The target is an OmpA family protein from Streptosporangiaceae, possibly just one domain of it: MRRHVLAALPVVAALIGPTPAAEVPDANLREAVLDLTLTVEPLQTETGDGPLTKITISSDVLFAFDRAALTPVAARHLAGIAERLRTATGTVRVDGYTDAKGTNAYNAALSRRRAESVKQELDRILGGTPAIVASGHGEADPVAPNTKGGKDDPAGRAKNRRVVIRFES

The starting binder is a nanobody, numbered sequentially along its chain rather than by an antibody scheme: DVQLVESGGGVVQPGGSLRLSCVASGYTLRELDHGWYRQAPGKEREKVAHISRSGKLYYADSAKGRFTISRDESKNTVYLQMNSLRPEDTAAYYCRAVDLLKQKPYWGQGTLVTVSS

A model of the two together, with the target as the first chain:
């Protein structure tokens, strides 16, 4: 009788199983790190020309869709950028851009509010120095096509949804 | 068409003073940030002083207390007042204007300062 209590060990397949999906801080951290890395690396670029520096950040990293409030991830990102700005020797610019979806007036307003949100967070971290000028440009100055062959181009639109930070050191 | 023309360089004894001028054309001074750079023989060009559009000032450590950057909007001119000059201040001095939005610097041709001991 005791030999037939192969109580199905709940094959603690649970112990071997889906650790990554639900609990794995490692899988969630890896997925978050991979998402952040993929998001950050393809979605944030930096170019320099002598003392001039331009940092381009995807709005998708900084904001929820159609919002100008910063996400918690954005605040951490901007802390790193703020450290770069502490050595700036002049004006800092924050310029917001959208893709071509929506009206020009709507996009101008959204891009301006987004640039102001970034400025406000940087000012909070930096204590108001250096001086930051924030502007919205709406859908102007695309860096990639918004459409290809008359069809929507989501990859191009994603590149156009950006905030650009310009300064000198 | 943005142009910058420096003047006021020359030969001076240690402890002397010079005022460099940079006459700007094609824009008004409040539109751009301005700075003075210098390049000594065999050295890289270095920032000496900077004035932002809003009037915020920066000086390199080598210039603090001796050099003053200023501007006169009525003459569209940026100045560098250099006092207590030293032989190590011998360099070509360049005026620079910056359009950050366009990511575009503008340079003058430079004016030579020689401080002979």
């Amino acid at each position: 009788m005791r030999r037939h209590v192969l109580a199905a060990l709940p094959v603690v397949a649970a112990l071997i199983g889906p650790t990554p999906a639900a609990e794995v801080p490692d899988a969630n951290l890896r997925e978050a790190v991979l998402d952040l890395t993929l998001t950050v690396e393809p979605l944030q670029t930096e170019t320099g020309d002598g003392p001039l520096t331009k940092i381009t950040i995807s709005s998708d990293v900084l904001f929820a869709f159609d919002r100008a409030a910063l996400t918690p991830v954005a605040a951490r990102h901007l802390a790193g950028i703020a450290e770069r700005l502490r050595t700036a020797t002049g004006t800092v610019r924050v310029d917001g851009y959208t893709d071509a979806k929506g009206t020009n007036a709507y996009n101008a307003a959204l891009s301006r509010r987004r640039a102001e949100s970034v400025k406000q967070e940087l000012d909070r971290i930096l204590g108001g120095t250096p001086a930051i000028v924030a502007s919205g440009h709406g859908e102007a100055d695309p860096v990639a096509p918004n459409t290809k062959g008359g069809k929507d181009d989501p990859a191009g639109r994603a590149k156009n949804r950006r905030v650009v930070i310009r300064f000198e050191s | 068409d943005v142009q910058l023309v420096e003047s006021g360089g020359g030969v001076v004894q240690p402890g002397g003073s010079l005022r460099l001028s940079c006459v700007a054309s094609g824009y008004t001074l409040r539109e751009l940030d301005h700075g003075w750079y210098r390049q000594a023989p065999g050295k890289e060009r270095e920032k000496v002083a900077h004035i932002s559009r809003s009037g915020k000032l920066y000086y390199a450590d080598s210039a603090k207390g001796r050099f003053t950057i200023s501007r006169d909007e009525s003459k569209n001119t940026v100045y560098l007042q250099m006092n207590s000059l030293r032989p190590e201040d011998t360099a070509a001095y360049y005026c620079r204007a910056v359009d950050l939005l366009k990511q575009k610097p503008y340079w003058g041709q430079g004016t030579l300062v020689t401080v002979s001991s």

All structures and binding effects here were calculated, and none was measured.

The first round tried L101->Y in the binder's CDR3. Basically, the swap pushed predicted binding far below that of the starting design. The leucine had rested against the target's R93 and H137, whereas the tyrosine variant could not be placed reliably. A bigger, stiffer side chain may have been hard to accommodate there.

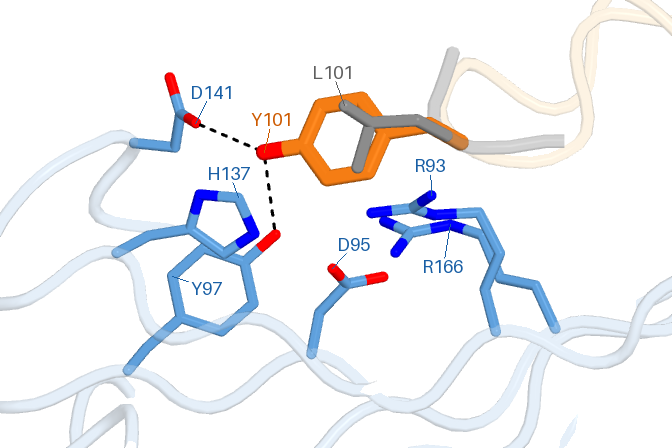
L101->Y near target R93, Y97 and H137, with the old side chain gray, the new one orange and target residues blue. Only one of the repeated predictions is pictured each time, with dashes for its possible hydrogen bonds; the text counts only contacts that most of the models share.

When the binder underwent Y58->W in CDR2, its complex was predicted to form far less readily. Y58 had leaned on the target's T89, in a loop. Tryptophan kept the aromatic character but added bulk and dropped the hydroxyl. With no trustworthy model of the complex, it was unclear which mattered.

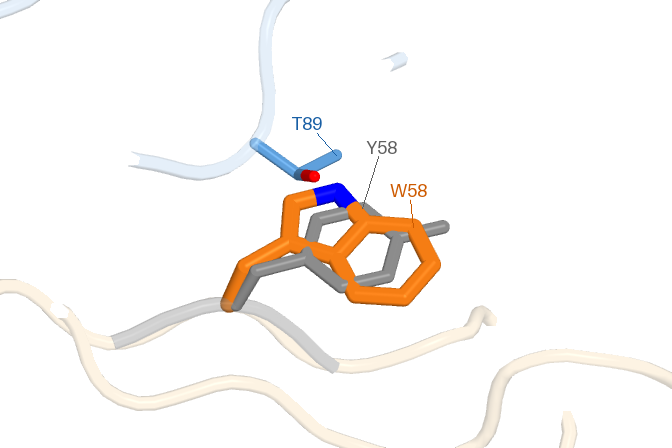
Y58->W beside target T89, with the variant laid onto the earlier design's pose.

D33->T, in CDR1 — predicted call: much worse. The aspartate had hydrogen-bonded to both the backbone and the side chain of the target's T91. Threonine, being uncharged and branched close to the backbone, probably could not reproduce that arrangement, and no dependable binding position emerged.

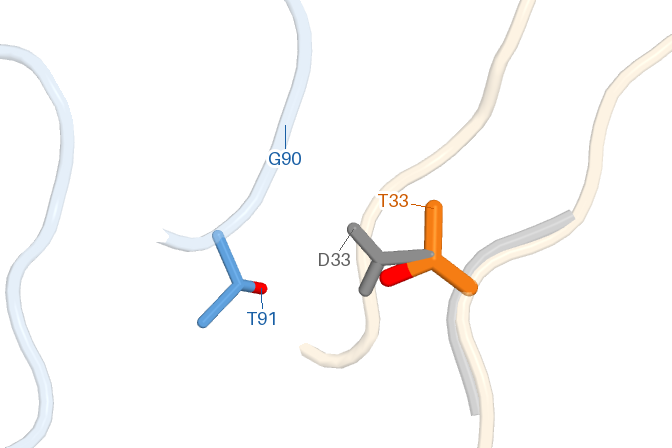
D33->T near target G90 and T91, overlaid on the earlier pose.

With R53->K present in CDR2, the binder's predicted hold on the target loosened drastically. R53 had sat close to the target's R93, positive against positive. Lysine kept that charge, so it offered no obvious relief, but the contacts did not explain why such a mild swap left the complex without a credible model.

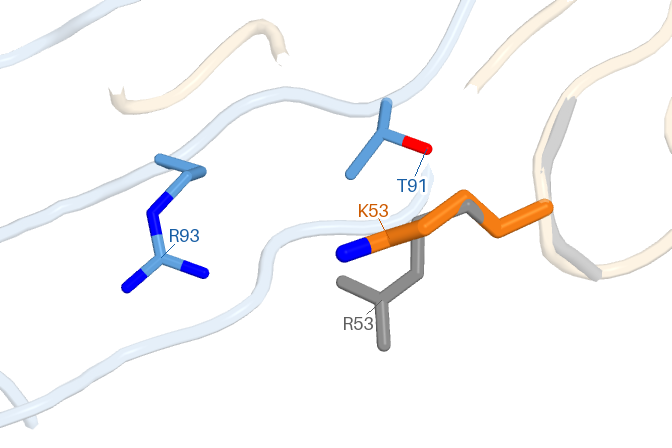
R53->K near target T91 and R93, overlaid on the earlier pose.

So here was the deal with the variant carrying D33->S and CDR3's R96->H: it was predicted to bind far worse. Besides D33's bonds to target T91, this round put at risk R96's salt bridge to target E168 and its contact with P51. Serine is shorter than aspartate, and histidine is shorter than arginine and mostly neutral. Either could have been why the variant found no convincing placement.

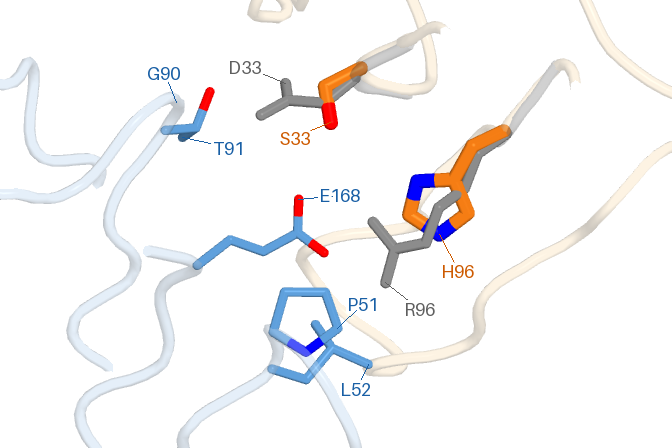
D33->S and R96->H with target P51, T91 and E168, overlaid on the earlier pose.

Next came Q103->F in CDR3, which basically pushed predicted binding sharply upward. The glutamine had touched the target's K54 and hydrogen-bonded to R166. Phenylalanine gave up that bond but still touched both, and also spread over target G48, L52 and T53. Nearby, binder L100 picked up R166, while V98 left E168. The likely lesson was that this stretch of strand rewarded a broad nonpolar face more than a hydrogen bond. This variant became the running best.

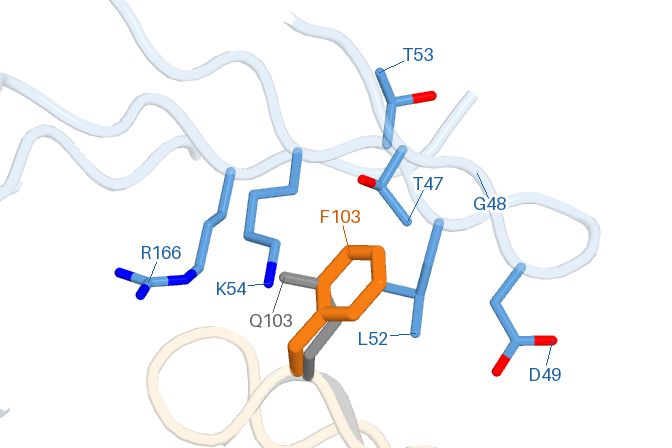
Q103->F against target G48, L52, T53, K54 and R166.

When the running best underwent R53->I and L101->M together, the complex was predicted to form less readily. Isoleucine removed the positive charge near target R93 but only grazed T91. Methionine kept the contact with R93 while losing the leucine's contact with H137 and its backbone hydrogen bond to R166. Those losses may have outweighed any charge relief, though the swaps were not separated.

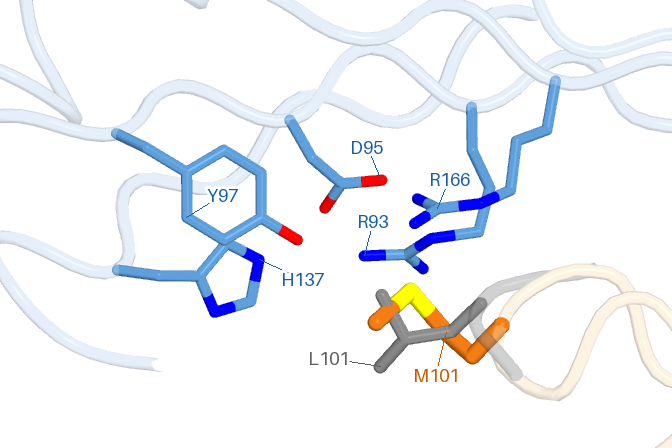
L101->M among target R93, H137 and R166.

V98->L plus L100->S, both in CDR3 — predicted call: much worse. In the running best, V98 touched target L52, and L100 lay across T91, R93, R166 and F167, with a backbone hydrogen bond to R166. The variant gave no reliable complex. Trading that well-surrounded leucine for a small polar serine was a plausible cause, but extra bulk at 98 could also have contributed.

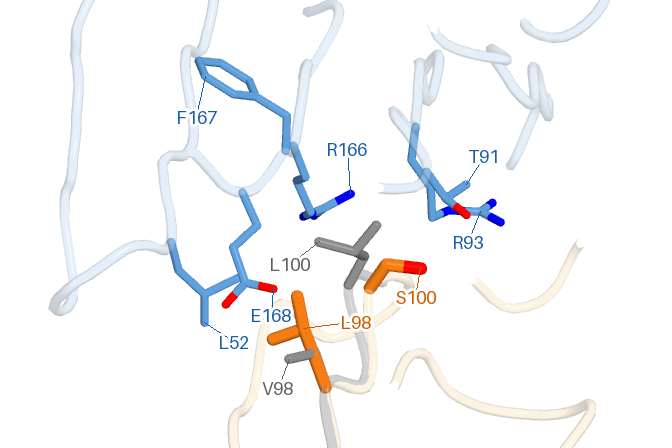
V98->L and L100->S near target L52, R93, R166 and F167, overlaid on the earlier pose.

With D33->H in place, the binder's modelled grip loosened severely. No believable arrangement of the two proteins turned up, even with F103 on board. A bulky imidazole presumably could not stand in for the compact carboxylate that had bonded to target T91.

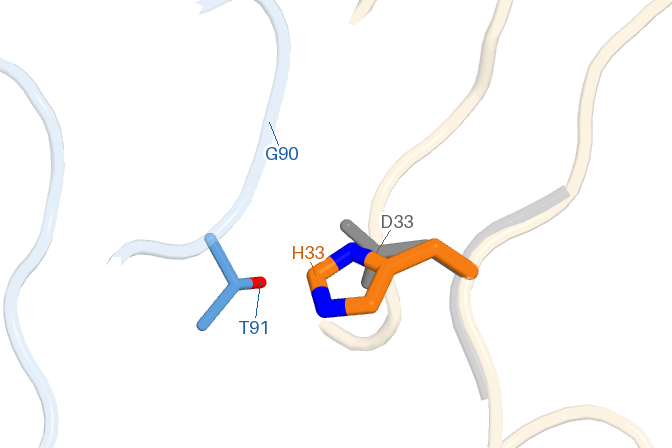
D33->H beside target G90 and T91, overlaid on the earlier pose.

Here was the deal with the V98->Y and L101->E variant: predicted binding was far weaker. Glutamate might look like a natural partner for target R93, but it replaced a leucine that lay against both R93 and H137, and tyrosine added a large ring where valine had met target L52. The model was too uncertain to show a salt bridge or single out either swap.

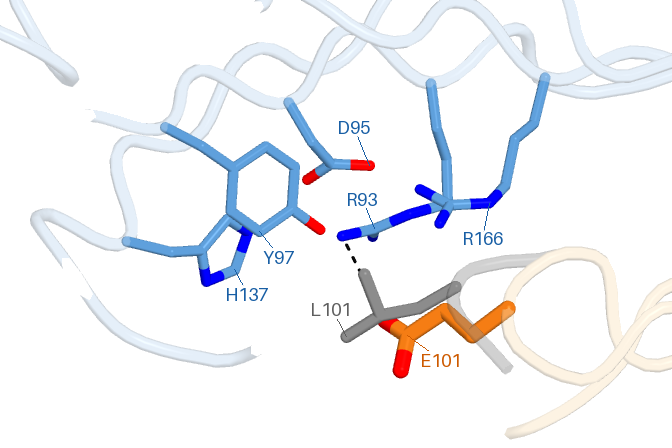
L101->E near target R93, H137 and R166.

The following round combined D33->Q with L101->Y, and the pair pushed predicted binding downward. Q33 kept a hydrogen bond to the backbone of target T91, lost the one to its side chain and reached E168. Y101 retained the leucine's contacts, added packing with target D95 and R166, and hydrogen-bonded to Y97 and D141. Meanwhile, binder L100 slipped off T91. So tyrosine could fit in this background, yet extra contacts did not make a better design, perhaps because the hold around T91 had weakened.

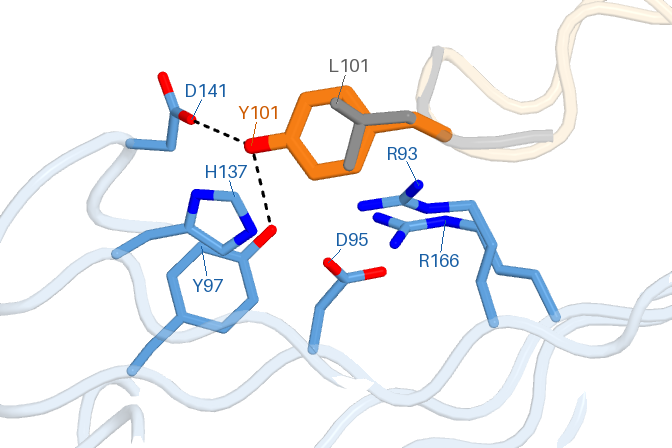
L101->Y with target R93, D95, Y97, H137, D141 and R166.

When the binder took on R53->M and K56->R in CDR2, the complex was predicted to form more readily. Methionine removed the like-charge pairing with target R93 and settled onto T91, which isoleucine had only brushed, possibly because an unbranched chain could reach further. Where K56 had hardly met target T129, arginine lay against it and hydrogen-bonded to the backbone of A88. This round alone could not divide the credit, and both swaps joined F103 in the running best.

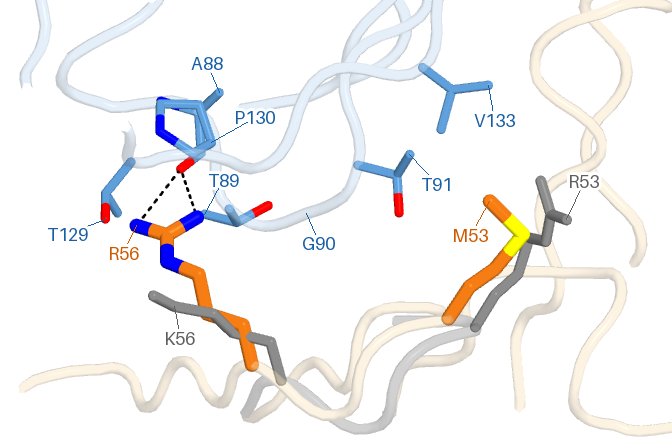
R53->M and K56->R with target A88, T91, T129 and V133.

S52->D in CDR2 with P105->L in CDR3 — predicted call: better. Aspartate extended the serine's contact with target G90 to T91, and leucine extended the proline's contact with target L52 to P51. Binder D33 also packed against T91, and M53 reached V133. In exchange, the binder's K47 lost its hydrogen bond to the target's S169 backbone, Y58 left T89 and R96 left P51. A snugger fit around T91, more nonpolar cover near L52, or both could have explained the gain. Both swaps went into the running best.

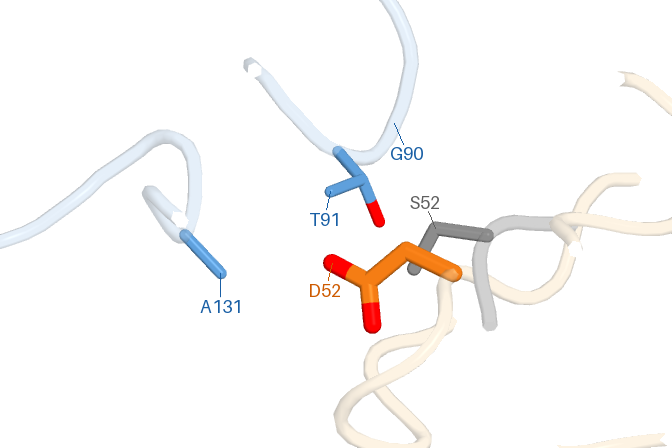
S52->D beside target G90, T91 and A131.

With R56->K restoring the original lysine, the binder's predicted hold stayed about the same. By this point the arginine was hydrogen-bonding to target T129 and the backbone of G128. Lysine made only glancing contact with T129, while binder L100 regained its backbone bond to R166. The loop bonds therefore seemed dispensable, which hinted that M53 had supplied more of the earlier paired gain. The running best kept R56.

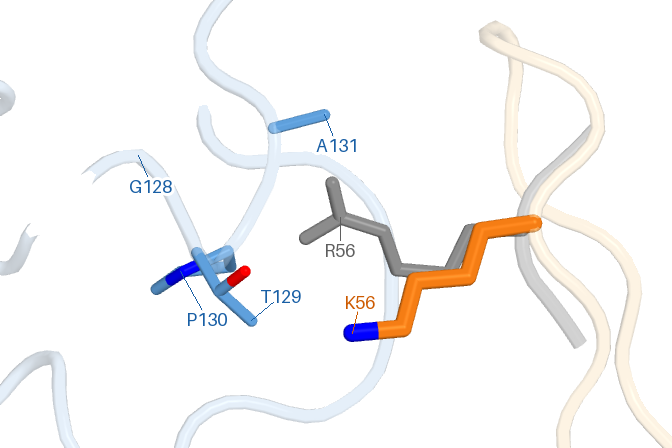
R56->K near target G128 and T129.

So here was the deal with the L100->Q and F103->G variant: it was expected to bind far more weakly. Glutamine still touched target R93, R166 and F167 but lost T91. Glycine, with no side chain, only skimmed D49 and L52 where the phenyl ring had covered G48, D49, L52, T53 and K54. Binder M53 also came off V133. Removing so much nonpolar surface was the likely cost, though each swap's share was unknown.

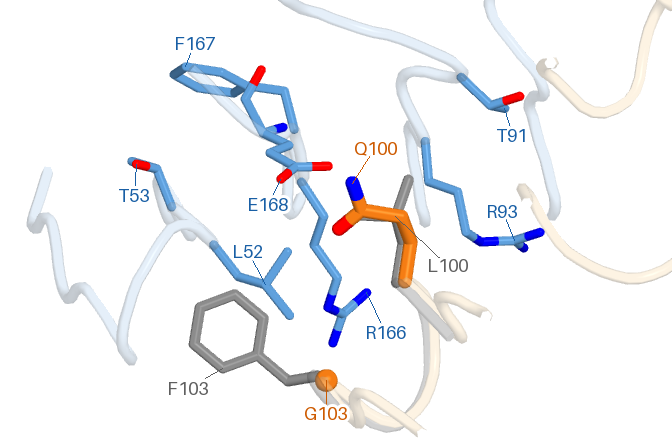
L100->Q and F103->G with target L52, T53, T91, R93, R166 and F167.

Basically, L100->P on its own pushed predicted binding steeply downward. Proline kept only target R93, giving up T91, R166 and F167. The effects spread to CDR2, where D52 lost T91 and M53 lost V133, although H50 gained G90. Proline has less reach than leucine and constrains the backbone, so it probably both left a gap and disturbed the loop. This isolated position 100 as important, in line with the serine and glutamine pairs.

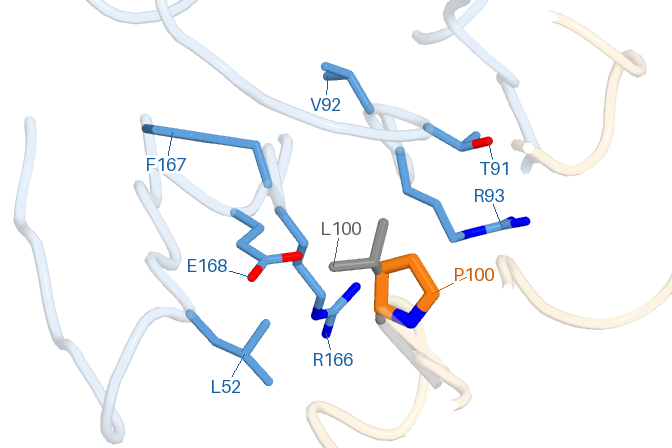
L100->P facing target T91, R93, R166 and F167.

When the binder underwent S54->K in CDR2, the complex was predicted to form about as readily as before. Serine had scarcely reached target A131, and lysine lay against it. That small contact, apparently at the rim of the interface, seemed to be worth little, and the swap was not kept.

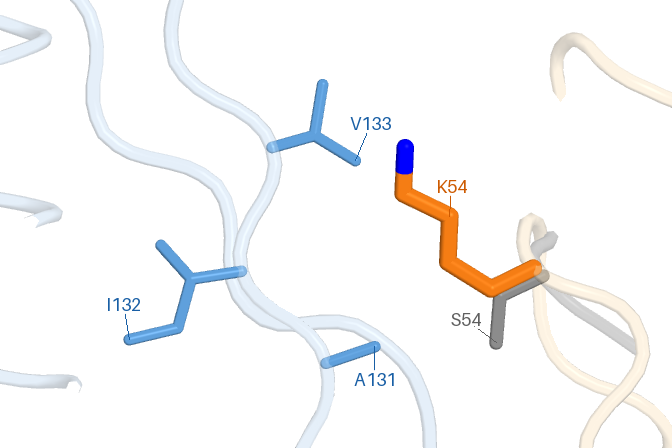
S54->K near target A131, I132 and V133.

The best design overall carried S52->D, R53->M, K56->R, Q103->F and P105->L. It had a confidently modelled interface and was predicted to bind far better than the starting nanobody: DVQLVESGGGVVQPGGSLRLSCVASGYTLRELDHGWYRQAPGKEREKVAHIDMSGRLYYADSAKGRFTISRDESKNTVYLQMNSLRPEDTAAYYCRAVDLLKFKLYWGQGTLVTVSS

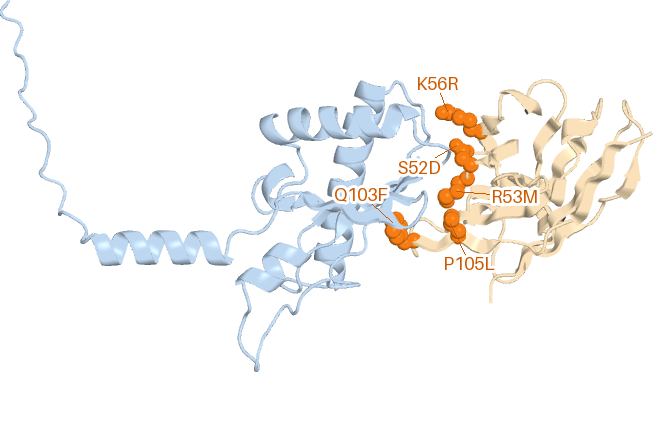
The whole final complex, with the target pale blue, the binder pale orange and side chains that differ from the start as orange spheres.

For this target, the predictions favored nonpolar CDR3 side chains laid across the strands. The clearest were an aromatic ring at binder position 103, covering target G48, D49 and L52 through K54, and leucine at 100, spanning target T91, R93, R166 and F167. Leucine was also the preferred residue at 101, against target R93 and H137, and L105 on target P51 and L52 was part of a favorable pair.

Around target T91, the predictions favored aspartate at binder position 33 for its hydrogen bonds and a flexible, uncharged methionine at 53. D52 fitted alongside them, though it was never tested alone. Keeping R96 for its salt bridge to target E168, and V98 as it was, looked prudent, but both were changed only in pairs. Positions 54 and 56 tolerated the alternatives tried.

The predictions argued against replacing D33, putting proline or a polar residue at 100, stripping the ring from 103, enlarging Y58 to tryptophan, or leaving a positive charge at 53 beside target R93. They also gave no reason to chase extra hydrogen bonds at the expense of close packing on T91 and the neighboring strands.